Q: The target is the SCA7 domain of human Ataxin-7-like protein 1.

Target sequence: RRLSEREFDPNKHCGVLDPETKKPCTRSLTCKTHSLSHRRAVPGRKKQFDLLLAEHKAKSREKEVKDK

Starting minibinder sequence: SSMFEEIFEDILYDAEDAGVQISPEELRKVLREVLRRFRGGKVTVSVGEAVATIRPVKQPLDIEYKLTISKGGRTITLSLEEEDVRILRRVLLS

Modelled complex:
Amino acid sequence: RRLSEREFDPNKHCGVLDPETKKPCTRSLTCKTHSLSHRRAVPGRKKQFDLLLAEHKAKSREKEVKDK
Amino acid sequence: SSMFEEIFEDILYDAEDAGVQISPEELRKVLREVLRRFRGGKVTVSVGEAVATIRPVKQPLDIEYKLTISKGGRTITLSLEEEDVRILRRVLLS
């Protein structure tokens, strides 16, 4: 599914606004398009960004172990 | 791995969006070469028509790296954490 077709979720997505379209980035919390400082500043998250990011990374590590 | 795939697909998507005509194979090759030479400082490599540069960017609490990929006069830039660099190196240089 294309990034532009995703519904934005501030707890699962990057969220940095595109300056031209004004739409939030729907890449994951590990987005490589936007810097840590920009991703940290996104409003509407249920927890601090660094906590959400750590949880996301922990889930990815669990999946990697399972796939081995 | 799923973390490697996340990073790699993010780079490919940015390339498509910016009109950088690079195949997954070309991207793997240029990334492999830039990461093979990377020692923490700025490195620029060319593989075929693709050019990649990685450079450190100091942040207050951590270090990030800017990765630039150019081909055919078009360029993308990505912000990578140290962990991202380690994941890419682990998979691409294995």

A: All structures and binding outcomes here are computed predictions, not measurements.

Q: What does the binder mutation Asp10→Glu do in the first trial?

A: It is expected to leave affinity about the same. The acidic side chain in helix 1 grows by one carbon, but neither version can be placed reliably on the target. The starting design remains the current lead.

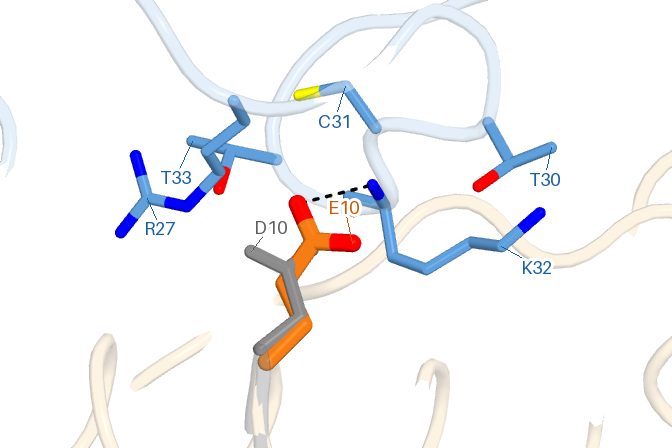
Binder Asp10→Glu near target Arg27, Thr30 and Lys32, with the old side chain gray, the new one orange and target residues blue. Dashes in these pictures mark polar contacts in a single prediction; only those that persist from model to model count as bonds in the text.

Q: What about Met3→Glu + Tyr13→Asp?

A: The pair scores level with the current lead and is not kept. Two largely hydrophobic side chains in helix 1 become acids, yet the binding arrangement stays uncertain, leaving no contacts to interpret.

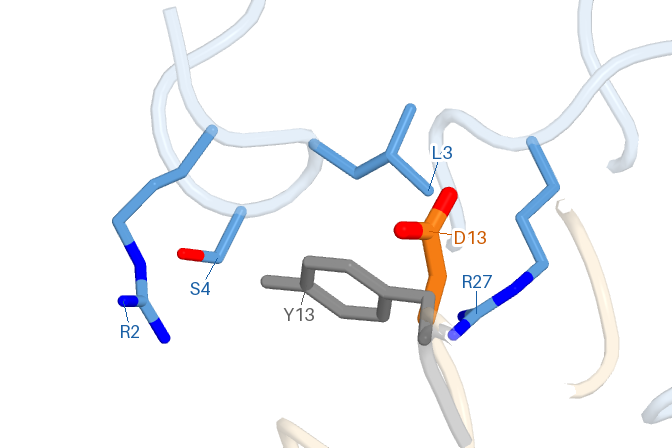
Binder Tyr13→Asp beside target Arg2, Leu3, Ser4 and Arg27.

Q: How does Tyr13→Lys + Asp84→Gln fare?

A: It is a predicted loss and is dropped. The binder gains a positive charge in helix 1 and loses a negative one in helix 3. That may be unwelcome on a target rich in lysine and arginine, but there is no dependable model of the complex to confirm it.

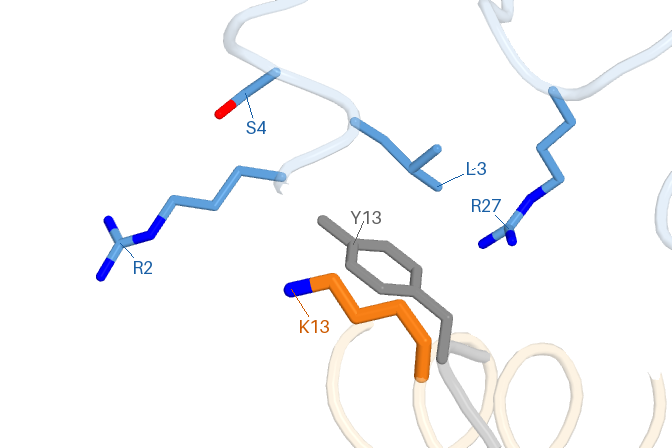
Binder Tyr13→Lys beside target Arg2, Leu3, Ser4 and Arg27.

Q: And Glu6→His + Tyr13→Trp + Glu83→Gln?

A: Together they are expected to reduce affinity, so the starting design stays. Helices 1 and 3 each lose an acid, and position 13 gets a larger ring. Losing negative charge is again a possible cause, though the docking is unresolved and no one mutation can be blamed.

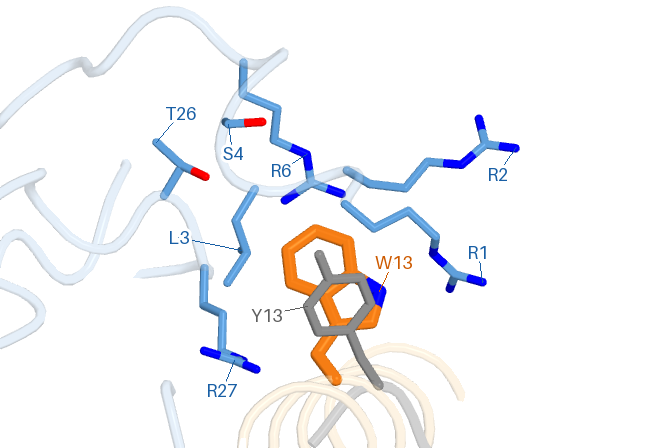
Binder Tyr13→Trp with target residues including Leu3, Arg6, Thr26 and Arg27.

Q: What happens with Ser79→Tyr?

A: This is expected to enhance affinity, and it becomes the current lead. With serine in strand 4, the binder had no well-defined placement. Tyr79 now makes a backbone-to-backbone hydrogen bond with target Lys32 and lies against target Thr33, His34 and Ser35. Serine has the same backbone groups, so the likely advantage is the broad ring, whose packing may hold the strand where that bond can form.

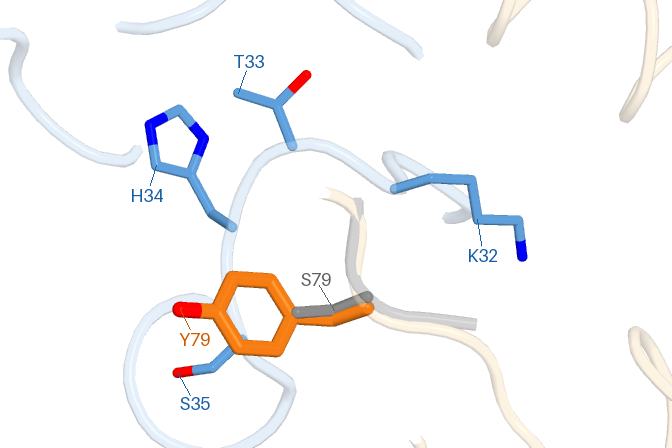
Binder Ser79→Tyr with target Lys32, Thr33, His34 and Ser35.

Q: On that background, what comes of Asp10→Glu + Glu81→Asp?

A: The result is a predicted gain, and both are carried forward. In helix 1, Asp10 only grazed target Arg27, Thr30 and Lys32. Glu10 forms a salt bridge with target Arg27, rests against Cys31 and Lys32, and hydrogen-bonds to the Lys32 backbone. Binder loop residue 81 pairs with target Lys57 at either length.

The longer reach of Glu10 is a plausible explanation, although this trial does not isolate it. The same mutation made no difference earlier, perhaps because the binder had no settled position to reach from.

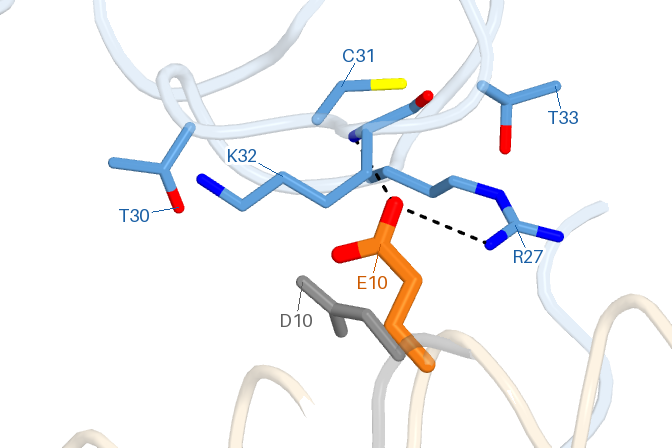
Binder Asp10→Glu among target Arg27, Thr30, Cys31, Lys32 and Thr33.

Q: What is the prediction for Gln59→Leu?

A: It scores above the current lead and takes its place. This loop residue sits against target Leu36 both before and after. Replacing a polar amide with a hydrocarbon branch probably gives that leucine a better-matched neighbour, one that is easier to bury away from water.

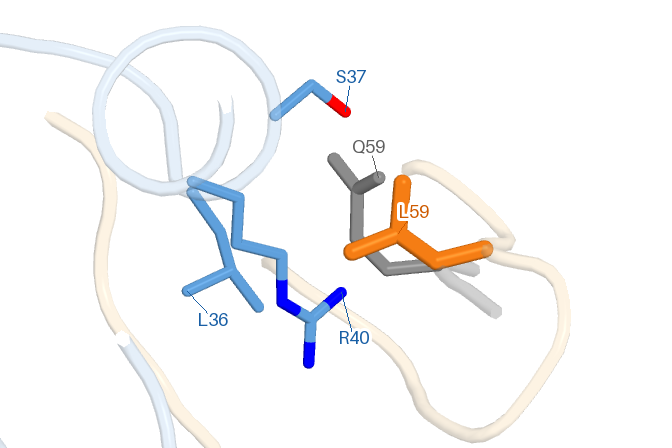
Binder Gln59→Leu near target Leu36, Ser37 and Arg40.

Q: How about Tyr13→Asp + Glu83→Asp?

A: The combination is expected to help and is kept. In helix 1, Tyr13 leaned on target Leu3 and Arg27, whereas Asp13 only brushes Arg27. In helix 3, Glu83 formed salt bridges with target Lys57 and Arg61, and Asp83 retains just the one to Lys57. These thinner contacts do not explain the gain, though extra negative charge near Arg27 may contribute.

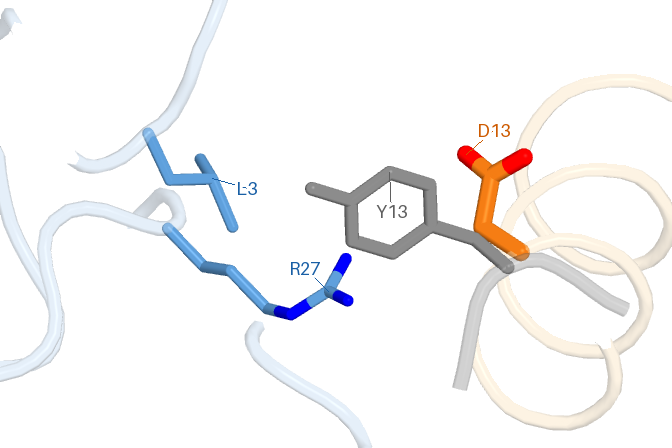
Binder Tyr13→Asp with target Leu3 and Arg27.

Q: Where does Asp14→Ala + Ile76→Val land?

A: It scores above the current lead, and both mutations stay. Asp14 in helix 1 had a salt bridge to target Arg27 and a hydrogen bond to Thr33, residues that alanine hardly reaches. Position 76 in strand 4 has no consistent target contact in either form.

Elsewhere, binder Glu10 trades its hydrogen bond to the target Lys32 backbone for a salt bridge with that lysine and a hydrogen bond to target Thr30, while binder Asp62 loses contact with target Leu36. Removing a nearby acid may let Glu10 settle more favorably, but the two mutations cannot be separated.

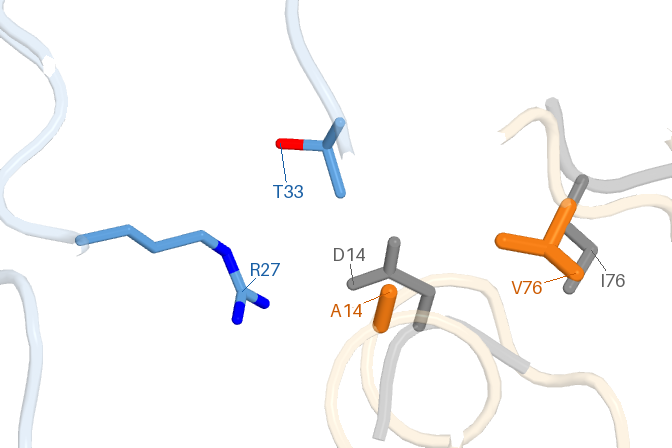
Binder Asp14→Ala + Ile76→Val, shown with target Arg27 and Thr33.

Q: What does Leu59→Asn + Asp81→Glu do?

A: Predicted affinity is essentially unchanged, so neither loop mutation is adopted. Asn59 gives up the leucine's packing on target Leu36 and just skims Ser37. Glu81 keeps the salt bridge to target Lys57, adds one to Arg39 and touches Leu36. Binder Ser2 and Asp62 also pick up contacts with target Glu64 and Leu36, respectively. A cost at position 59 may be cancelling a benefit at 81.

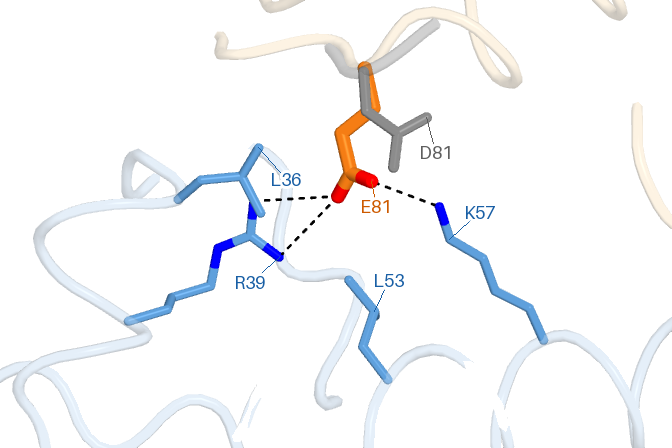
Binder Asp81→Glu among target Leu36, Arg39, Leu53 and Lys57.

Q: And Asp62→Met + Asp83→Glu?

A: This trial scores about even, and the current lead stands. Loop residue 62 exchanges a salt bridge with target Arg40 for packing against Leu36, while residue 83 stays paired with target Lys57. Binder Glu10 returns to the target Lys32 backbone, losing its Thr30 hydrogen bond and Lys32 salt bridge, and binder Asp13 gains contact with target Arg1. The exchanges appear to balance.

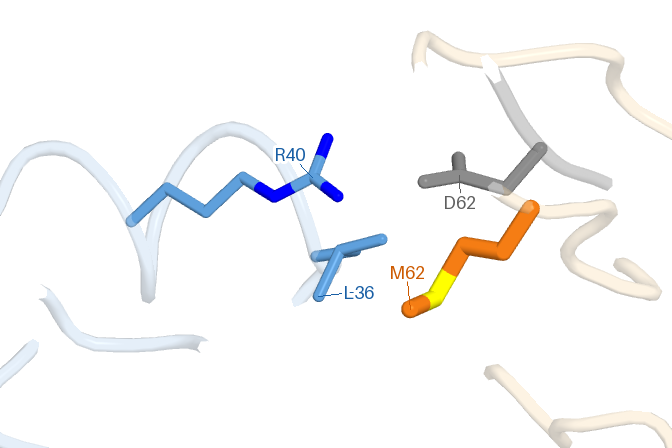
Binder Asp62→Met near target Leu36 and Arg40.

Q: What follows from Asp81→Glu + Asp84→Glu + Arg86→Glu?

A: The set is expected to enhance affinity and becomes the current lead. Glu81 again reaches target Arg39 as well as Lys57, this time with binder Leu59 in place. In helix 3, Glu84 keeps the salt bridge to target Lys32 without the aspartate's packing, and residue 86 makes no lasting target contact before or after. Binder Glu10 stops packing against target Lys32, and binder Glu64 loses its salt bridge to target Arg39.

Both the double pairing of Glu81 and the charge reversal at 86 could suit this basic target, but the credit belongs to the set.

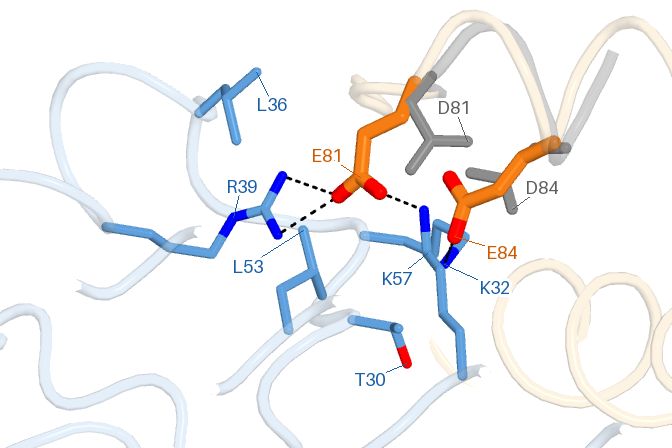
Binder Asp81→Glu + Asp84→Glu with target residues including Lys32, Arg39 and Lys57.

Q: How does Thr77→Tyr compare?

A: It is predicted to be neutral and is left out. Either side chain at this strand 4 position makes only glancing contact with target Lys32 and Thr33, so the ring seems to find little to pack against. New contacts from binder Ser1 to target Glu64 and from binder Asp83 to target Arg61 bring no net benefit.

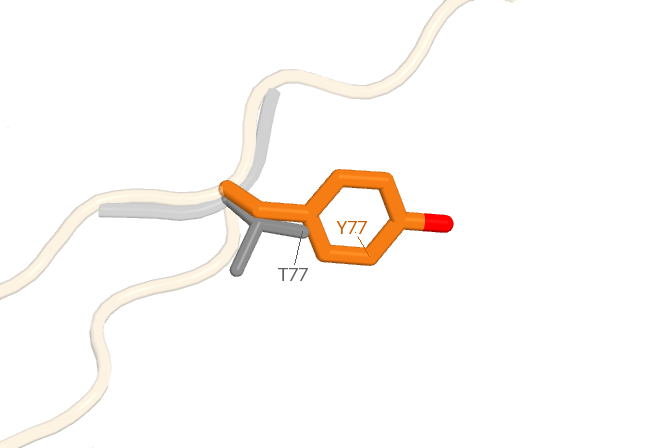
Binder Thr77→Tyr, with no target residue near enough to be drawn.

Q: What about Asp83→Gln?

A: That is a large predicted loss, so Asp83 stays. Its salt bridge from helix 3 to target Lys57 becomes a hydrogen bond from a neutral amide. Binder Met3, Glu10 and Glu81 also lose their respective contacts with target Arg61, Thr30 and Arg39. New ones from binder Ser2 to target Glu64 and binder Ile7 to target Lys32 do not compensate. This single mutation suggests that the charge at 83 helps anchor the wider interface.

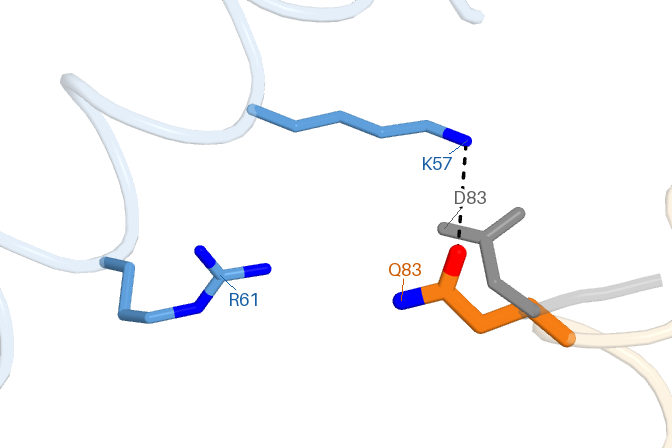
Binder Asp83→Gln beside target Lys57 and Arg61.

Q: And Glu10→Asp + Asp83→Glu?

A: The pair is expected to hurt and is not kept. Asp10 retains the salt bridge to target Lys32 and packs against it, but lacks the glutamate's hydrogen bonds to target Ser28 and Thr30. Glu83 pairs with target Arg61 as well as Lys57. Binder Ile7 gains contact with target Lys32, while binder Met3, Leu80 and Glu81 lose theirs with target Arg61, Lys32 and Arg39, respectively. Net charge is unchanged, so side-chain reach probably matters, at one position or both.

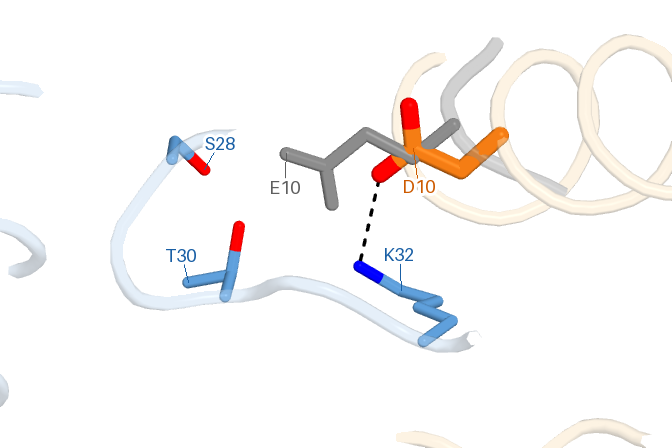
Binder Glu10→Asp near target Ser28, Thr30 and Lys32.

Q: Which design is best overall?

A: The one from the twelfth trial, which scores far above the start and has a confidently predicted interface. It carries Asp10→Glu + Tyr13→Asp + Asp14→Ala + Gln59→Leu + Ile76→Val + Ser79→Tyr + Glu83→Asp + Asp84→Glu + Arg86→Glu, with position 81 back at its original glutamate.

Final sequence: SSMFEEIFEEILDAAEDAGVQISPEELRKVLREVLRRFRGGKVTVSVGEAVATIRPVKLPLDIEYKLTISKGGRTVTLYLEEDEVEILRRVLLS

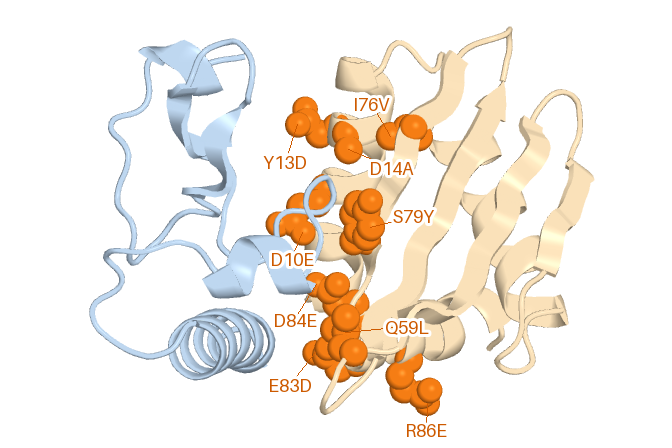
The whole final complex, with the target pale blue, the binder pale orange and side chains that differ from the start as orange spheres.

Q: What does this target want from a binder?

A: The predictions favor a few packing contacts surrounded by well-placed acids. For packing, they favor tyrosine at binder position 79, lying along target residues 32 to 35, and a hydrophobic Leu59 against target Leu36. Binder Leu78 and Leu80 add packing on target Lys32.

Among the binder's acids, Asp83 has the clearest support, paired with target Lys57. Glutamate's length appears useful at 10, reaching target Ser28, Thr30 and Lys32, and at 81, spanning target Arg39 and Lys57. In the final model, binder Asp13 and Asp17 also pair with target Arg27, binder Asp62 with target Arg40, and binder Glu84 with target Lys32.

The predictions argue most strongly against neutralizing position 83. They also disfavor the combinations that make the binder more positive or swap the acid lengths at 10 and 83. More contacts alone are no guarantee, since some predicted gains come with salt bridges removed.